Engineer: A lone histidine stands out at this site, on a strand beside an alanine-rich helix. The target is a nucleotidyltransferase domain-containing protein from Cryptosporangium, possibly just one domain of it: MPPPLPPRVAAAVAATVADLVADGTSGVVLLGSQSRGDAHEHSDVDLVALGNGPEYIHRQLGGLLMSVSWRTADAVRASFADPKLAGSTVPGWRAAVILHDAEGAANELSAEAGAWRWSDIEGPRRAWIAGQMTGRAEVVQRLVGSLAAGRRTTAAVTRNRLATRLPFVAAVHHRILYASEHQLFELVADAMGPAWRRSQDSALGLRGEQLADSCRAALGLYAQLAPVVEPYLNPDQQAVVRSAAELAWAAQHAA

The starting design is a 65-residue minibinder: MSFREFLILLLPVLIRSMKRLIRSYKKSKDDDDDDNDDEKRERFMRKLRNYMRAIAQTKRMLRAS

Structure prediction before any mutation:
Amino acid sequence: MPPPLPPRVAAAVAATVADLVADGTSGVVLLGSQSRGDAHEHSDVDLVALGNGPEYIHRQLGGLLMSVSWRTADAVRASFADPKLAGSTVPGWRAAVILHDAEGAANELSAEAGAWRWSDIEGPRRAWIAGQMTGRAEVVQRLVGSLAAGRRTTAAVTRNRLATRLPFVAAVHHRILYASEHQLFELVADAMGPAWRRSQDSALGLRGEQLADSCRAALGLYAQLAPVVEPYLNPDQQAVVRSAAELAWAAQHAA
Amino acid sequence: MSFREFLILLLPVLIRSMKRLIRSYKKSKDDDDDDNDDEKRERFMRKLRNYMRAIAQTKRMLRAS
Repeated sequence: MPPPLPPRVAAAVAATVADLVADGTSGVVLLGSQSRGDAHEHSDVDLVALGNGPEYIHRQLGGLLMSVSWRTADAVRASFADPKLAGSTVPGWRAAVILHDAEGAANELSAEAGAWRWSDIEGPRRAWIAGQMTGRAEVVQRLVGSLAAGRRTTAAVTRNRLATRLPFVAAVHHRILYASEHQLFELVADAMGPAWRRSQDSALGLRGEQLADSCRAALGLYAQLAPVVEPYLNPDQQAVVRSAAELAWAAQHAA
Repeated sequence: MSFREFLILLLPVLIRSMKRLIRSYKKSKDDDDDDNDDEKRERFMRKLRNYMRAIAQTKRMLRAS
């Protein structure tokens, strides 16, 4: 059952739908207000207009911030096939409120999201996990080097790259579907266990630790995830990831 | 607000917008030379058709809900 819209939101949405209809838009859907890191904290309304549109639109209507993005049906389907996106776009489209659907495409996409399973993209899923872990080996080396050199700004930035990426890799490994970043981090911590949760919180700065300890926690995320995802790796990737995991472990436990 | 209540809100907005389009086109036609009117007429006809389709669909969805 779709959630009720406040009257003020409903009026702004209706006006926007009318404008989009006049311009020939064949479908309009309302998606959840939570974003994967690009939404305004107070943005409650995200609309997707089906088709090729000119550009991303932000509107202030009735005291409300609204965003309209244009996506072709093929682009939406591509997001279901992309391991980095599917965990959020699939549940987003399952929960989509169809406001206009002149050609049936919005209903088709919603039904496709409903039937979707992680097994539909198993090959891409495995490859993405392997690629991310392999590529993050360089980030591990940079963080260790920055700590050793006393380069605090570089260490903080590099820590953030691990802390914000590795939980998403773990989520794809665990086949997690999520409605928000908050939910993703909680579900990953639940799936990976208490040692991961402690490292995740520390790497994100939530435990009030000094920078060096927070950086070591981020290295700990890599060290914990590497053996979990090893089955996805080919031999060359295994060599890279094992070496980085050993480095991360050593640095994590150094005084 | 339920989806049915949203459709009840949307229908008059579509109708008013369509009426505004028609009034605007009539005013534009009265002021104009004929030279560029084919493009204006086709754009008007496309938008009018789009509103009519959306109004019909909204009415169908209200009957079904």

Analyst: That histidine is the target's H100. The binder's first helix lies along the target's helix around A10 to A18, and its second reaches the target's V21, A22 and D101. All structures here are computed, as is every gain, loss or tie in binding; nothing is measured.

Engineer: Does mutating the binder with L10W and K47Y bring about stronger binding than the starting design's?

Analyst: No, predicted binding weakens sharply. L10 in the first helix rests on the target's A14 and V17, and K47 in the second on its A22. The variant has no reliable placement. Bulky rings may crowd these surfaces, but neither mutation can be blamed alone.

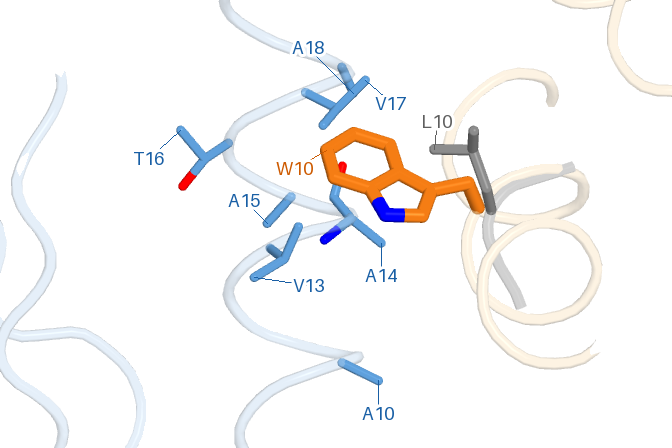
L10W near the target's A14 and V17, with the variant overlaid on the earlier pose, the old side chain gray, the new one orange and target residues blue. Throughout, dashed lines are the polar contacts of just the one model drawn; the description keeps to bonds found in a majority of the models.

Engineer: Explain briefly how L10P changes binding.

Analyst: It severely erodes predicted binding, leaving no trustworthy pose. Proline lacks a backbone NH and probably distorts the helix where leucine meets the target's A14 and V17.

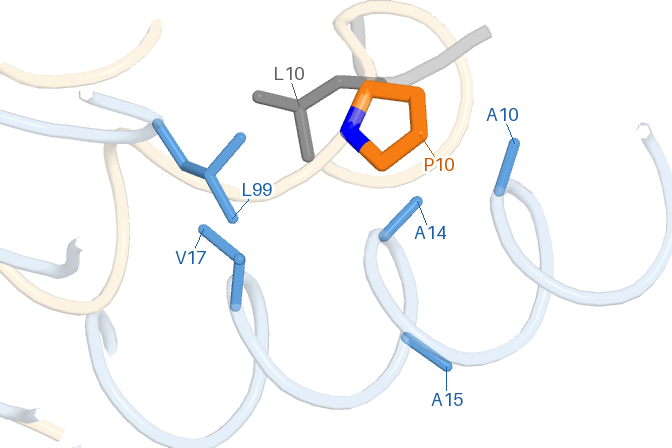
L10P overlaid on the earlier pose, near the target's A14 and V17.

Engineer: Does the Y51W variant outperform the running best?

Analyst: No, it is predicted to underperform badly. Y51, in the second helix, lies against the target's A22, and with tryptophan no dependable pose emerges. The larger ring may not fit between the helices.

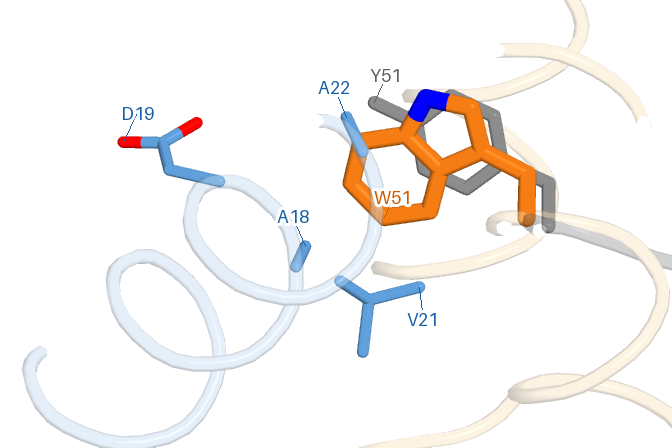
Y51W overlaid on the earlier pose, near the target's A18, V21 and A22.

Engineer: Does L10A bring about stronger binding?

Analyst: No, predicted binding about matches the running best. Alanine loses the target's V17 and only grazes its A14, and the binder's L9 also slips off A14. Leucine's packing therefore seems dispensable, which suggests that proline's problem is the backbone. The starting design stays.

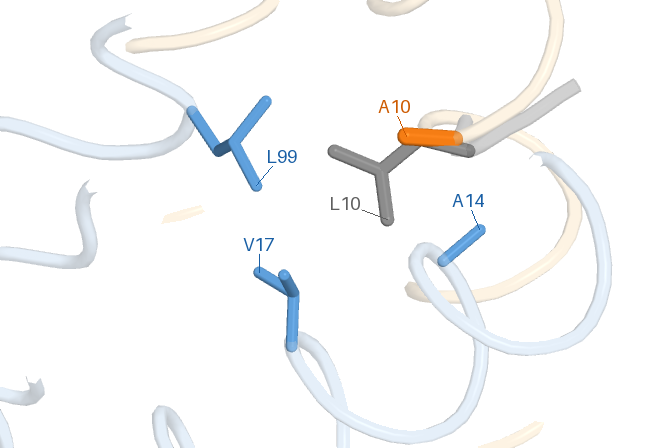
L10A with the target's A14, V17 and L99.

Engineer: What do K47D and Q57S together do to binding?

Analyst: They erode it greatly in the prediction, and the pose becomes uncertain. Aspartate replaces the lysine on the target's A22 and could repel its neighboring D23. Serine may be too short to keep Q57's hydrogen bond to the target's D101 backbone. Either or both could be responsible.

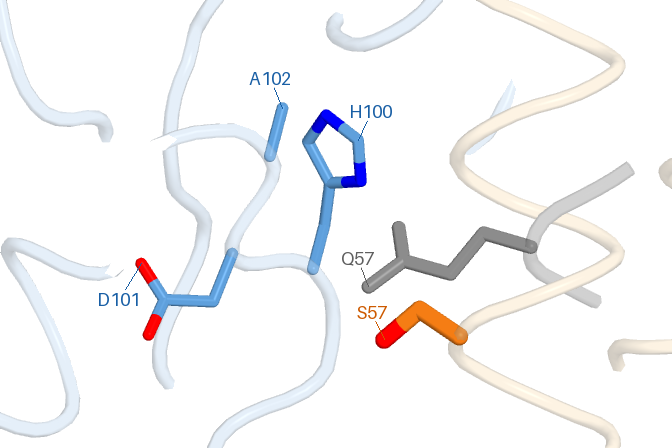
Q57S with the target's H100, D101 and A102.

Engineer: Does the variant with S2L and N50E outperform the running best?

Analyst: No, it is expected to fall far short, with no credible pose. S2, in the binder's opening loop, only brushes the target's P4, while N50 in the second helix sits on its V21. Glutamate near the target's D23 may be unfavorable, but its effect can't be separated from leucine's.

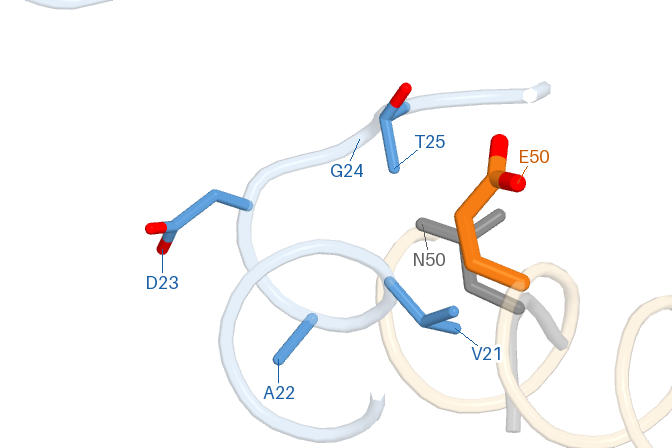
N50E with the target's V21, A22 and D23.

Engineer: Does S2N bring about stronger binding?

Analyst: Yes, stronger binding is predicted, and this becomes the running best. Asparagine skims the target's P4 just as serine does, so the contacts don't explain the gain.

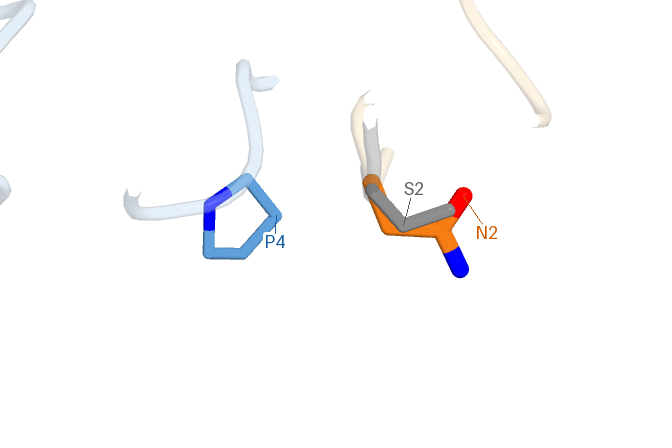
S2N beside the target's P4.

Engineer: How do Y51L and M61R change binding?

Analyst: They boost predicted binding, and both join S2N in the running best. Leucine keeps tyrosine's contact with the target's A22. Methionine at 61, late in the second helix, has no lasting contact, whereas arginine hydrogen-bonds to the target's L99 backbone. The binder's K47 also gains a salt bridge to the target's D23, while its M1 loses a backbone hydrogen bond to the target's L5. A compact side chain may suit the alanine surface, and arginine can reach exposed strand carbonyls, but the credit belongs to the pair.

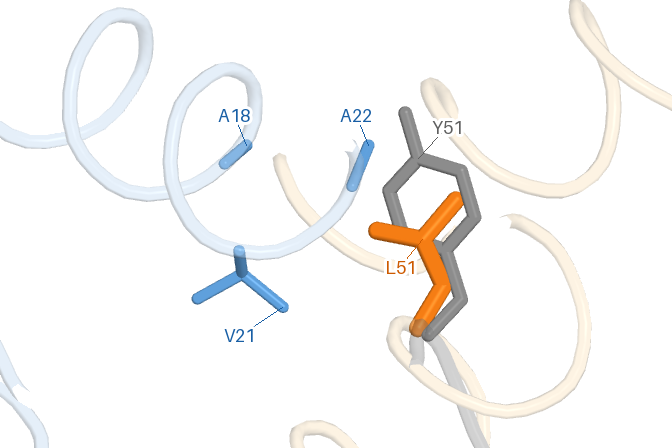
Y51L with the target's A18, V21 and A22.

Engineer: Does the F6K variant outperform the running best?

Analyst: No, it underperforms by a wide predicted margin and has no reliable pose. F6, in the first helix, covers the target's V13, A14 and L99, spanning helix and strand. Lysine probably fails because it replaces a ring with a charge in this nonpolar patch.

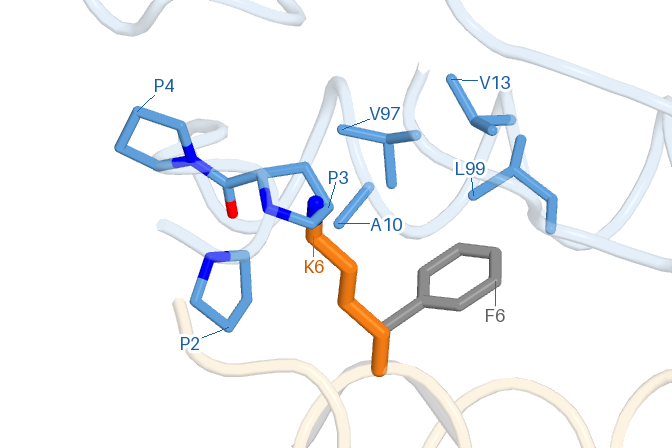
F6K overlaid on the earlier pose, near the target's A10, V13 and L99.

Engineer: Does P12E bring about stronger binding?

Analyst: Yes, much stronger binding is predicted, so it is carried forward. Neither proline nor glutamate holds a contact with the target. Elsewhere, the binder's M1 regains its backbone hydrogen bond to the target's L5 and its F6 picks up the target's A10, though its F3 leaves the target's L99. Removing a proline from the middle of the first helix plausibly steadies it and seats its neighbors better.

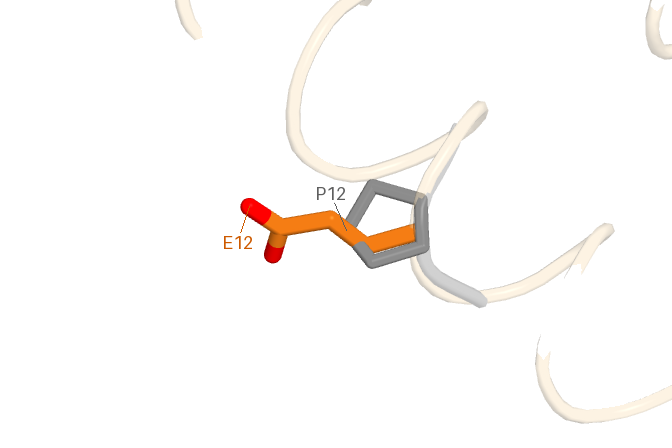
P12E, with no target residue near enough to be drawn.

Engineer: Explain how K47M with R53N changes binding.

Analyst: Predicted binding stays about as is, so neither is kept. Methionine trades the salt bridge to the target's D23 for packing on its A22. Asparagine at 53, in the second helix, gives up arginine's contact with the target's A102. The salt bridge seems replaceable, although the two mutations could offset each other.

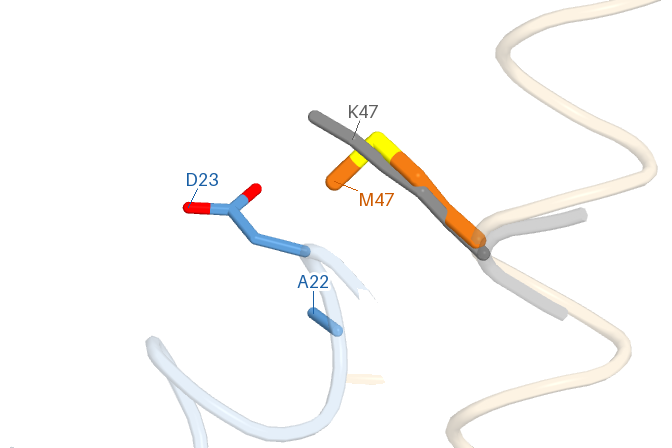
K47M with the target's A22 and D23.

Engineer: Does the L9M variant outperform the running best?

Analyst: No, they are predicted to perform alike, and leucine stays. In the first helix it rests on the target's A10 and A14, and methionine adds A11. This flat alanine surface apparently accepts either nonpolar chain.

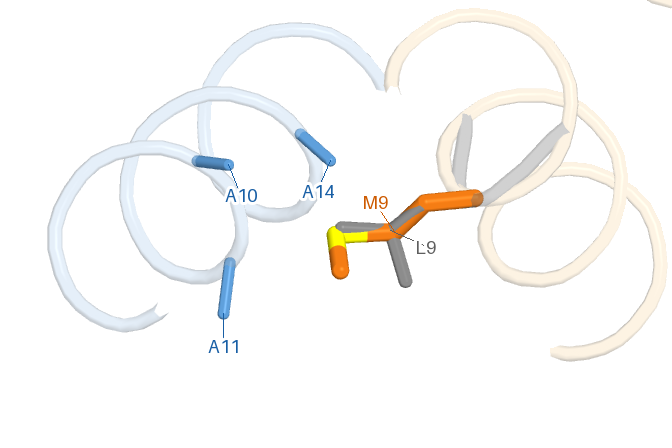
L9M with the target's A10, A11 and A14.

Engineer: Does Q57F bring about stronger binding?

Analyst: No, computed binding is about level with the running best, which keeps glutamine. Q57 by now hydrogen-bonds to the target's H100 as well as its D101 backbone. Phenylalanine lies against the same residues, so its packing may make up for the lost bonds.

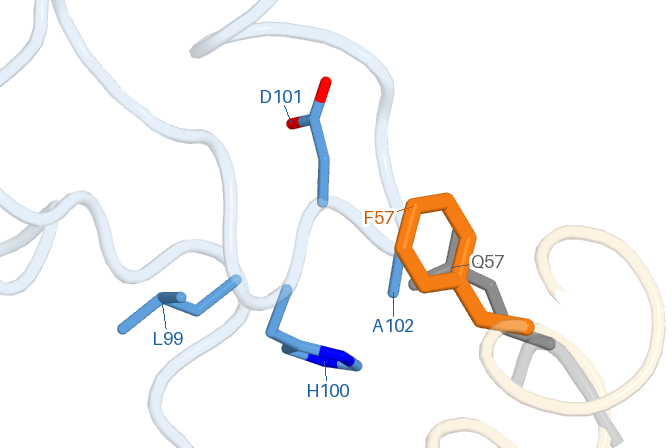
Q57F with the target's H100 and D101.

Engineer: What does R53K do to binding?

Analyst: It leaves predicted binding essentially unchanged and isn't adopted. Lysine keeps the charge but loses the touch on the target's A102. As with asparagine here, that contact appears to matter little.

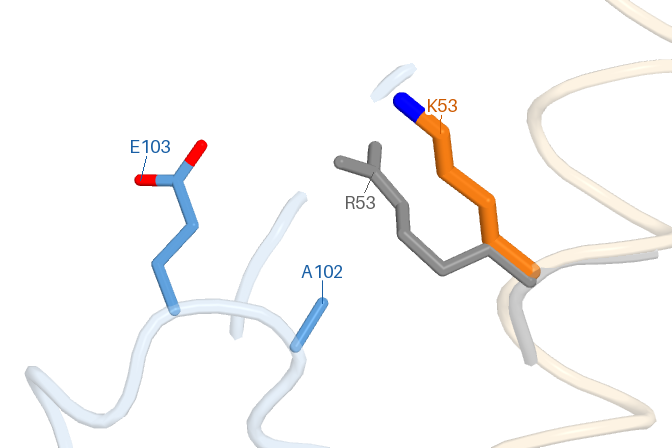
R53K with the target's A102 and E103.

Engineer: Does the R61W variant outperform the running best?

Analyst: No, the prediction puts them about even, so arginine stays. It hydrogen-bonds to the backbone of the target's I98 and L99, while tryptophan spreads across that strand from I98 to D101. Here too, broad packing seems able to stand in for hydrogen bonds.

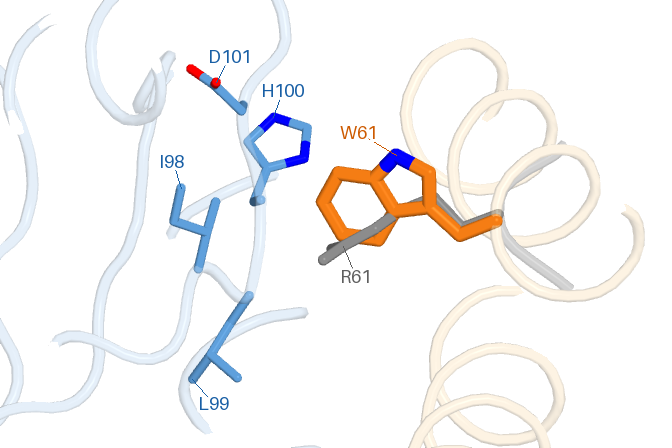
R61W with the target's I98, L99, H100 and D101.

Engineer: Which design comes out best overall?

Analyst: The one carrying S2N, Y51L, M61R and P12E. It is predicted to bind far better than the start, with a confidently modelled interface: MNFREFLILLLEVLIRSMKRLIRSYKKSKDDDDDDNDDEKRERFMRKLRNLMRAIAQTKRRLRAS

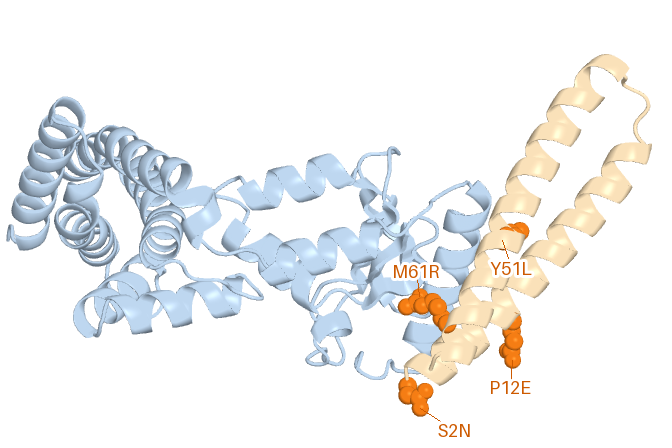
The whole final complex, with the target pale blue, the binder pale orange and side chains that differ from the start as orange spheres.

Engineer: So what does this target want from a binder?

Analyst: The predictions favor an unbroken helix with a nonpolar face against the target's alanine-rich helix. The binder's F6 bridges the target's V13 and L99, supported by binder residues L9, L10, V13 and L14. Position 9 also takes methionine, and 10 takes alanine. Away from the contact, glutamate is strongly favored over proline at 12, and asparagine is preferred to serine at 2 for reasons that remain unclear.

On the second helix, the binder's N50, L51 and A54 cover the target's V21 and A22, and its K47 pairs with the target's D23, though methionine is tolerated alongside R53N. Binder positions 57 and 61 meet the target's strand from I98 to D101, where long hydrogen-bonding side chains and aromatic rings fare alike. Position 53 is permissive.

The predictions argue against lysine at binder position 6, proline at 10 or 12, and tryptophan at 51. Acidic residues at 47 or 50 and large rings at 10 or 47 also look risky, but that evidence comes only from paired mutations.